# Minibinder variants against a Streptomyces ricin-type lectin domain

The target was a ricin-type beta-trefoil lectin domain protein from Streptomyces.

Target sequence: MDGMSGRSRTAGRVRLGALATAAACLIVGLAPQAATAADDGAWVNLRNPYTQACLGINTAIAGTMPVTQVTCKVTNFNSWNLSDEGWLRNGYQSGSCLDTNGTNLYLSTCNTTDPGQLWERLPGTKVGIVPKAFPGKTLVGWADGTVSVAAPGSVDQAGKYQWQWNWW

Starting minibinder: ESPLEKFWKEFRRKPVGPFDVFLKQLEKLKAFAKEHGFELPEEILSVIAKAAAASAAGDTTDDVLTELMKQFKQGMEELFEKYDQ

A model of the two together, with the target as the first chain:
């Protein structure tokens, strides 16, 4: 048993799970995946590397269907497109955009005058999906499957906000 | 930029679901291949047949689409390897 304590993370041989994760990335293919998501207006999934779940509409919660983390199936409910204007559009309903009040996330009709609907993707080790109306915050996927915006410095694991943009 | 690269960019500019959108996108791929003289890999031909069969049977769940998409990705890699150099 190499996972008994914090030092077992270092005493064990390389984690096999990490190697499997790297191999899974290679399976997605080279040309179709390499530069698609943010560069050319592609529709993507947004995978959380900490939870391995996808940003999506949770259809298991009837009536409210909130935005949460969901199983990464190929659906329009967890399909997203970042427009040049900064709208993060959802594939479920025509004209639905990710919106925030500075804490909570929800979908609303895409609106050119709603600053809570404007997002940007930031590059580098602080890569995040940042709400333009709330500088200093980023989209976070939590261990319990919820999502919200929060300051990256207050988040204990960077993977919770380092969303992966993948064409399925 | 090759015609295949241009096609693939436009293909990805549509949401992947629901299932009938995927079927329409597969028909566009067939037409593109015919227009440019591409032979579709067996993986892609299999996906097209399976998608049509699933649609006819009313078996168009997200799980079916997810499995078809895995196979489709493999076929697209083969198509790019053959015709994009």
């Amino acid at each position: 048993m190499d996972g008994m304590s914090g030092r077992s993370r270092t005493a064990g041989r390389v984690r096999l799970g990490a190697l499997a994760t790297a191999a899974a990335c290679l399976i997605v293919g080279l040309a179709p995946q390499a530069a698609t998501a943010a560069d050319d207006g592609a529709w993507v999934n947004l995978r959380n590397p900490y939870t391995q779940a996808c940003l999506g509409i949770n259809t298991a919660i009837a009536g409210t269907m909130p935005v949460t983390q969901v199983t990464c199936k190929v659906t329009n409910f967890n399909s997203w497109n970042l427009s040049d204007e900064g709208w993060l559009r959802n594939g479920y309903q025509s004209g639905s955009c990710l919106d925030t009040n500075g804490t909570n996330l929800y979908l609303s009709t895409c609106n050119t005058t709603d600053p809570g609907q404007l997002w940007e993707r930031l590059p580098g080790t602080k890569v995040g999906i940042v709400p333009k109306a709330f500088p200093g915050k980023t989209l976070v996927g939590w261990a319990d499957g919820t999502v919200s915006v929060a300051a990256p410095g207050s988040v204990d694991q960077a993977g919770k906000y380092q969303w992966q943009w993948n064409w399925w | 930029e090759s015609p295949l690269e241009k096609f693939w960019k436009e293909f990805r500019r549509k949401p992947v679901g629901p299932f009938d959108v995927f079927l329409k996108q597969l028909e566009k791929l067939k037409a593109f291949a015919k227009e440019h003289g591409f032979e579709l890999p067996e993986e892609i031909l299999s996906v097209i047949a399976k998608a049509a069969a699933a649609s006819a049977a009313g078996d168009t769940t997200d799980d079916v689409l997810t499995e078809l998409m895995k196979q489709f990705k493999q076929g697209m890699e083969e198509l790019f390897e053959k015709y994009d150099q």

All structures were predicted, and effects on binding were judged from computed scores of those interfaces, not from measurements.

## Helix 1 and position 77 of helix 4

The first variant applied R13K to helix 1 of the starting design, the initial reference. Binder R13 had hydrogen-bonded to the backbone of target D40 and, through its own backbone, to target W43. The variant ranked about level, and the reference stayed. In a shifted pose, K13 kept only the W43 bond, binder G17 gained a backbone bond to target N76, and binder F80 left target P32. The D40 bond seemed dispensable when a long, positive side chain remained.

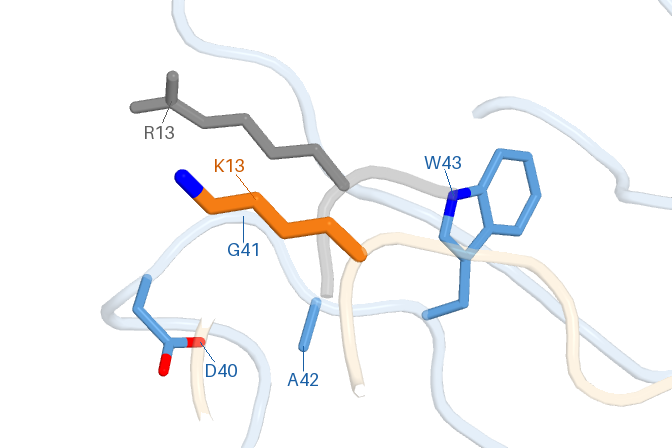
R13K near target D40, G41, A42 and W43, with the old side chain gray, the new one orange and target residues blue. These views use one predicted model apiece and draw its polar contacts as dashes; some don't hold up in repeat predictions, and the text doesn't count them.

R13Y put an aromatic ring in place of the same arginine, the partner of target D40 and W43. This variant ranked far worse and had no reliable pose from which to read contacts. Tyrosine lacks the charge and flexibility shared by arginine and lysine, which may have mattered beside the target's aspartates.

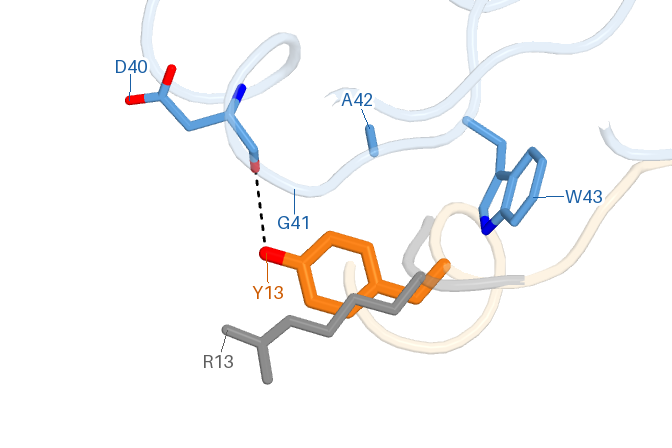
R13Y with target D40, G41, A42 and W43.

E77Q removed a charge from helix 4, where binder E77 only grazed target L26, I27 and L30. The ranking was essentially unchanged, and the edit was not kept. Q77 found no consistent partner, so the position apparently contributed little in this reference.

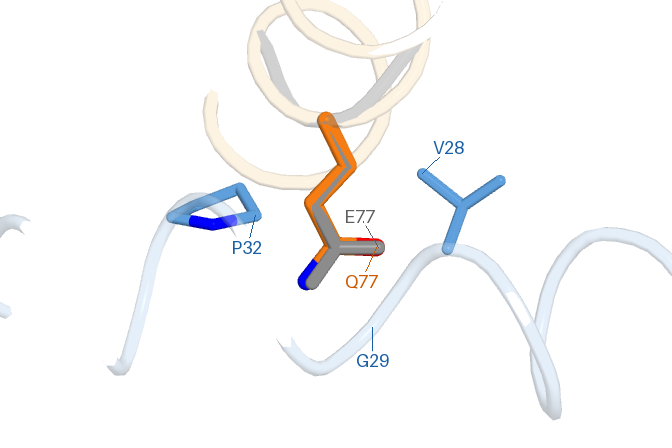
E77Q near target V28, G29 and P32, with the old binder laid onto the new pose.

K9W replaced a helix 1 lysine that lay against target D40. The variant was predicted to bind worse. W9 still touched D40, but the pose moved and binder W8 lost target P32. A bulky, neutral ring was probably a poorer neighbour for aspartate than lysine had been.

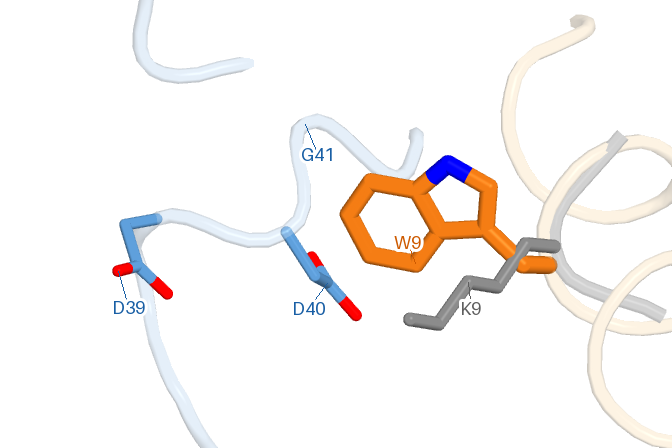
K9W beside target D39, D40 and G41, with the old binder superimposed on the new pose.

R12K changed a well-connected helix 1 residue. Binder R12 had a hydrogen bond to target T36, a salt bridge with D40, a backbone-to-backbone bond with W43 and contact with W167. The variant was comparable by the score and was not adopted. K12 kept the W43 and W167 contacts but neither of the others, and as the pose shifted, binder W8 and F80 both left target P32. Arginine's particular side-chain bonds therefore appeared unnecessary.

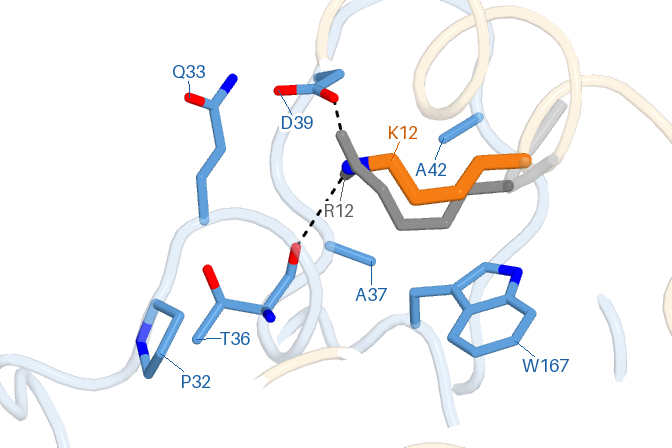
R12K among target P32, Q33, T36, A37, D39, A42 and W167.

E77K reversed the charge of the binder glutamate that brushed target L26, I27 and L30. It made no clear difference to the ranking, so the reference stood. The pose shifted and K77 rested against target C25. With negative, neutral and positive residues ranking alike, charge seemed unimportant here at this stage.

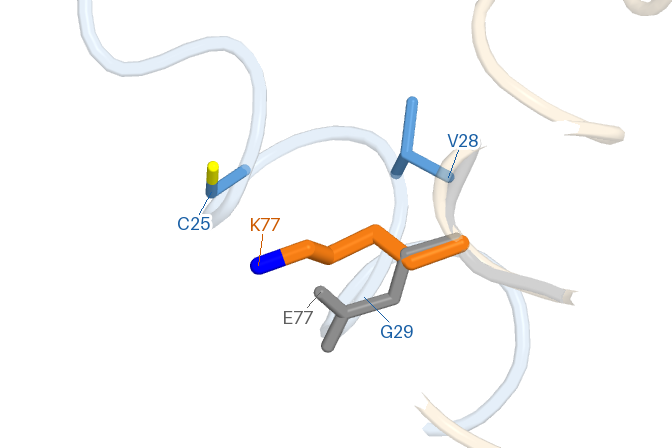
E77K near target C25, V28 and G29, with the old binder laid onto the new pose.

R13L placed a branched hydrocarbon where binder R13 had bonded to target D40 and W43. It was predicted to weaken binding greatly, and the complex could not be modelled with confidence. Together with the tyrosine and lysine results, this suggested that position 13 needed a long, positive side chain, even though its bond to W43 came from the backbone.

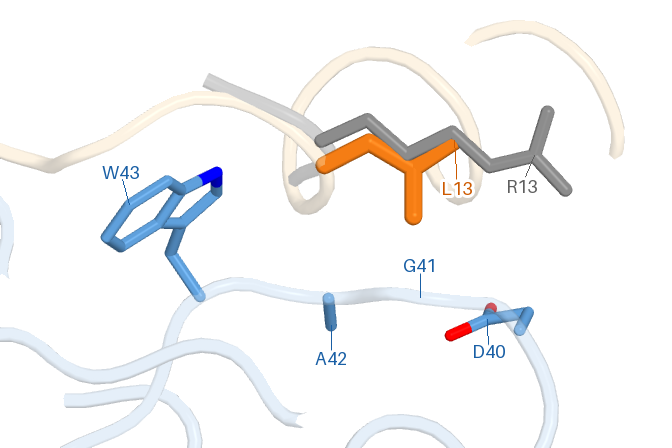
R13L with target D40, G41, A42 and W43, the variant laid onto the earlier design's pose.

R12M gave a long, nonpolar side chain to the binder position that contacted target T36, D40, W43 and W167. The variant ranked much lower, without a dependable pose. Methionine is flexible like lysine, so the likelier problem was the absence of a polar tip able to donate hydrogen bonds.

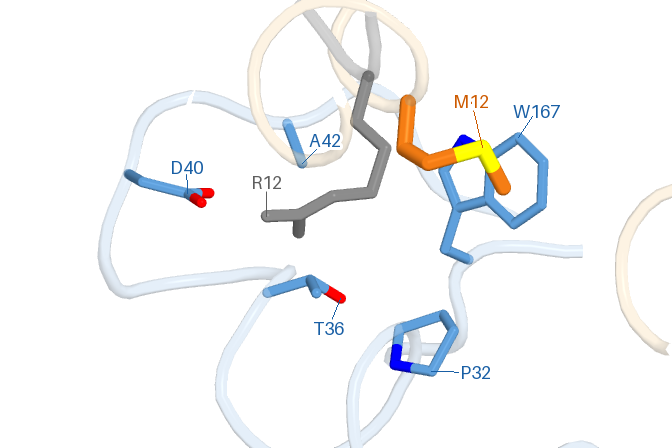
R12M with target P32, T36, D40, A42 and W167, the variant placed on the earlier design's pose.

## The binder loop and the surrounding helices

P15F, S55K and E77Q were combined. Binder P15, in the loop after helix 1, lay against target W43; S55 in helix 3 had no regular contact; and E77 skimmed target L26, I27 and L30. The variant ranked about the same, and none of its edits was kept. In a shifted pose, F15 reached target V74 and W168, both of which binder V16 lost, while binder R13 gained target G41. K55 had no lasting contact, and Q77 only grazed target I27. The ring may simply have taken over packing that valine had supplied.

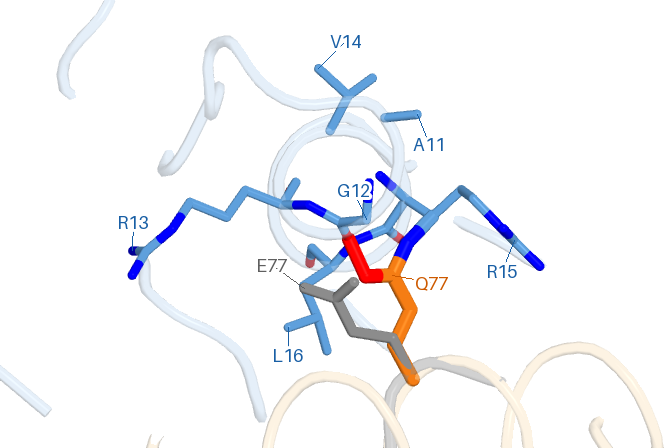
E77Q near target A11, G12, R13, V14, R15 and L16, with the old binder laid onto the new pose.

Another variant carried F11V, R12I and L65F. Binder F11 had leaned on target W167, R12 had engaged target T36, D40, W43 and W167, and L65 in helix 4 had touched target V74. It was far inferior by the score and yielded no trustworthy pose. A nonpolar residue at 12 echoed R12M, but the smaller side chain at 11 or the larger one at 65 could also have been responsible.

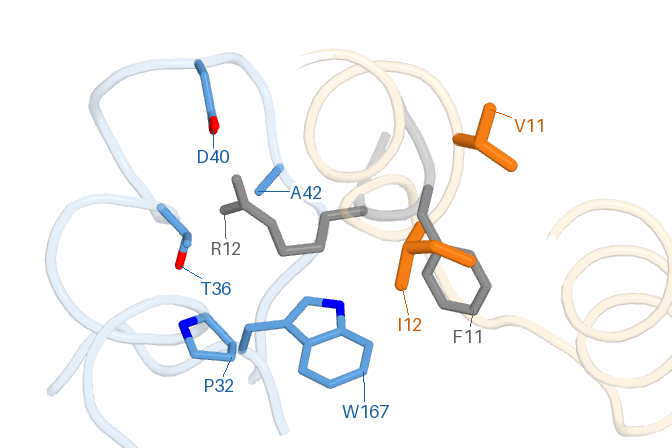
R12I and F11V with target P32, T36, D40, A42 and W167, the variant laid onto the earlier design's pose.

R12Q, P15F and Q74E came together. They replaced the binder arginine contacting target T36, D40, W43 and W167, the proline against target W43, and a helix 4 glutamine with no stable contact. This variant was predicted to bind better and became the reference, carrying all three edits forward.

Q12 hydrogen-bonded to the backbone of target A37, lay against A42 and W167, and kept the backbone bond with W43. F15 sat against target V74, W167 and W168, while E74 had no steady partner. The pose shifted, bringing binder K9 against target D39 and binder R13 into a salt bridge with D39 and contact with G41. The links from binder W8 to target P32, binder R13 to target D40 and binder V16 to target V74 were lost. A neutral hydrogen-bond donor evidently could serve at 12, and the ring plausibly suited the hydrophobic patch, but no single edit could be credited.

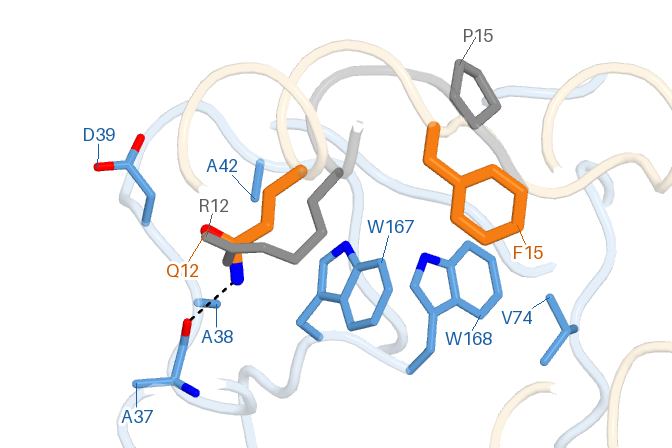
R12Q and P15F with target A37, A38, D39, A42, V74, W167 and W168.

R13D, F72D and F80R were made on this new reference. Binder R13 contacted target D39, G41 and W43, while in helix 4, F72 touched target W167 and F80 touched target A34 and A35. The variant ranked far lower, and its placement was uncertain. Aspartate at 13 would be expected to repel target D39, and the other edits put charges against nonpolar surfaces, so any of them could have done harm.

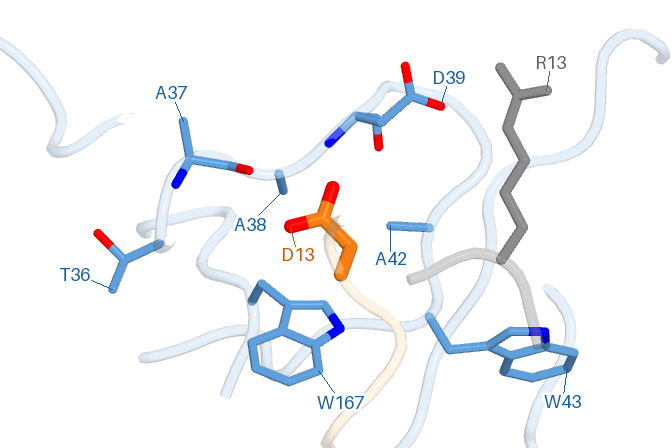
R13D with target T36, A37, A38, D39, A42, W43 and W167, the variant laid onto the earlier design's pose.

F11A, D63I and E77R altered the binder's ring against target W167, its helix 4 salt bridge with target K73, and a glutamate now resting on target A35. Predicted binding was much weaker, with no convincing pose. The lost aromatic packing and lost salt bridge were both plausible causes. The earlier tolerance at 77 might also have ended now that the residue had a different neighbour.

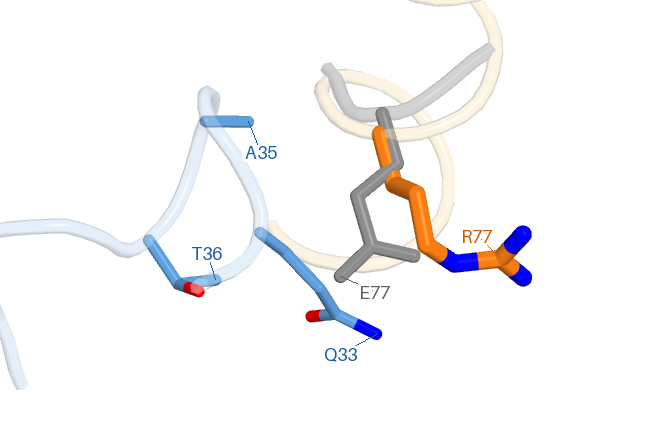
E77R near target Q33, A35 and T36, the variant placed on the earlier design's pose.

K9N shortened and neutralized the binder lysine lying against target D39. On its own, this edit ranked far worse and left the pose unresolved. As with K9W, the result suggested that a positive charge beside the target's acidic loop mattered, although K9 had shown no salt bridge.

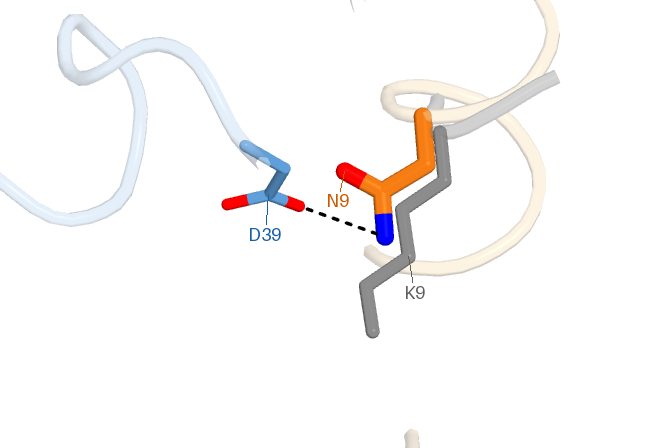
K9N beside target D39.

V16I added a methyl group to a binder loop residue that touched target W43 and bonded through its backbone to target S79. The variant was superior by the score and became the reference. I16 kept both contacts and also reached target G91. The longer side chain probably filled a little more space while preserving valine's branching and backbone shape.

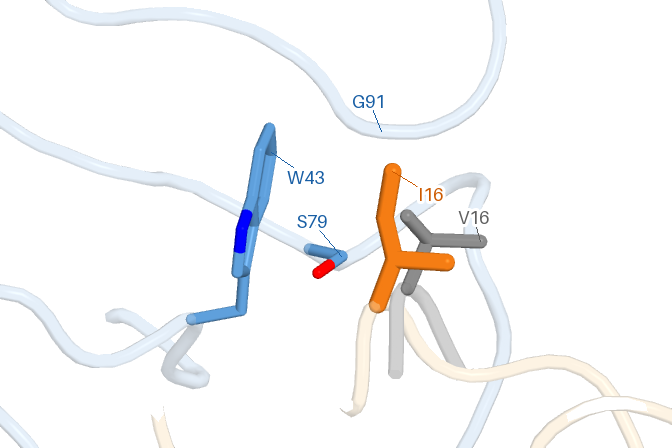
V16I with target W43, S79 and G91.

## Helix 4 and its neighbours across the interface

Q71E added a negative charge at a helix 4 position with no steady target contact. It was predicted to strengthen binding and was carried into the reference. E71 had no steady contact either. Elsewhere, binder D62 gained packing and a hydrogen bond with target T75, while binder T66 lost its packing on target V74. A small adjustment of the helix or a longer-range charge effect was possible, but the contacts did not establish the cause.

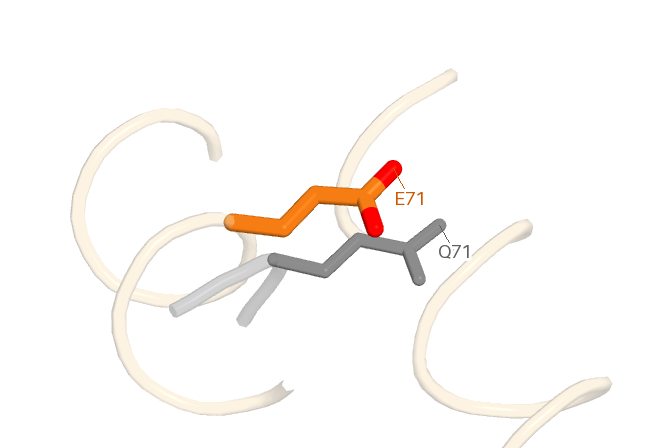
Q71E, with no target residue close enough to be drawn.

K9L, F72Y and E81D changed the binder lysine against target D39, the phenylalanine against target W167, and a helix 4 glutamate that just reached target L30. The variant ranked much worse, and no reliable binding arrangement emerged. Losing the charge at 9 fitted the earlier results there, though the added hydroxyl at 72 and the shorter acid at 81 were not tested separately.

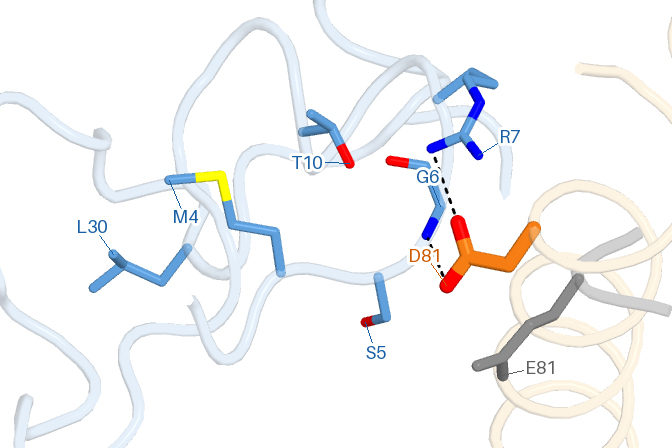
E81D near target M4, S5, G6, R7, T10 and L30.

R13K, F15W and E77T were applied together. Binder R13 contacted target D39, G41 and W43, and F15 lay against target V74 and W168. E77 by now fitted against target A34, A35 and T36, hydrogen-bonding to the backbones of the latter two and to the T36 side chain. The variant was predicted to bind far worse and was not kept.

In the shifted pose, K13 only brushed target D40 through W43, and T77 only brushed target P32 and A35. W15 spread across target W43, T75, N76, S79 and W168 and hydrogen-bonded to N76. Hydrogen bonds from binder W8 to target A35, binder Q12 to target A37 and binder D62 to target T75 disappeared. The larger ring may have displaced the binder, or the shorter residues may have failed to reach their partners. Positions 13 and 77 had each accepted an edit in the starting design, but their contacts had since changed.

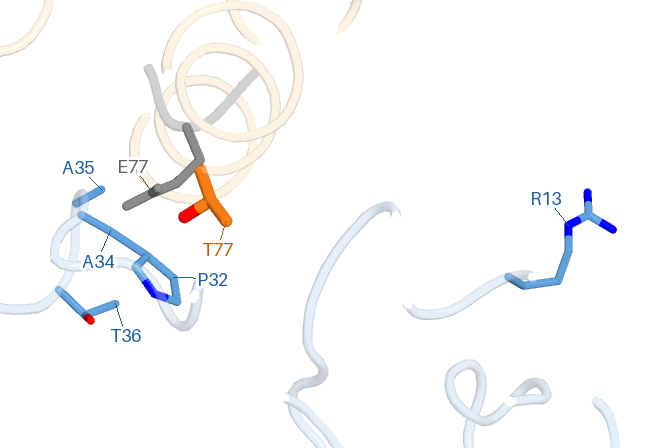
E77T near target R13, P32, A34, A35 and T36.

## The resulting complex

The best design carried R12Q, P15F, V16I, Q71E and Q74E. It ranked far higher than the starting design, and its interface was predicted with confidence.

Final sequence: ESPLEKFWKEFQRKFIGPFDVFLKQLEKLKAFAKEHGFELPEEILSVIAKAAAASAAGDTTDDVLTELMKEFKEGMEELFEKYDQ

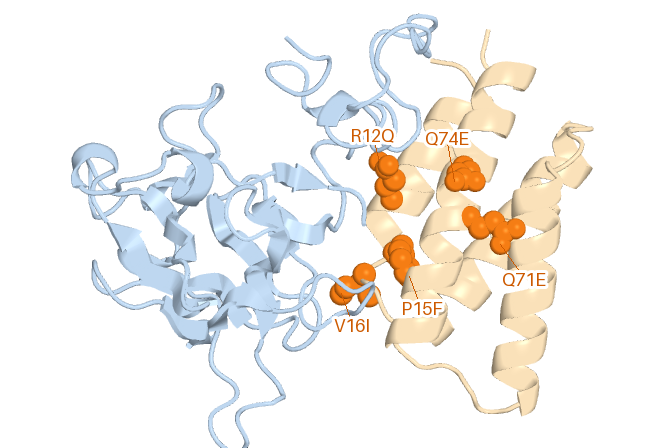
The whole final complex, with the target pale blue, the binder pale orange and the side chains that differ from the start as orange spheres.

## What the predictions favored for this target

The predictions favored a hydrophobic surface around target W167, V74 and W168. Binder W8, F11, M69 and F72 gathered at W167, F15 covered V74 and W168, and L65 and M69 also met V74. These roles rested mainly on modelled contacts, since none of those residues was edited alone. Nearby, isoleucine was preferred to valine at binder position 16, against target W43 and G91.

Along the target's A37 to W43 loop, the predictions favored positive side chains at binder positions 9 and 13, with lysine and arginine beside target D39. Position 12 suited a long hydrogen-bond donor, glutamine in the best design, and the backbones at 12 and 13 bonded to target W43.

Helix 4 supplied the polar edges. Binder D62 bonded to target T75, D63 paired with target K73, T66 and K73 bonded to the backbones of target V74 and W167 respectively, and E77 held target A35 and T36. Glutamate was favored at binder position 71 despite having no steady contact.

The predictions argued most clearly against removing the positive charge at binder positions 9 or 13, or making 12 nonpolar. Shrinking binder F11 or making F72 more polar also ranked poorly, though only in combination with other edits.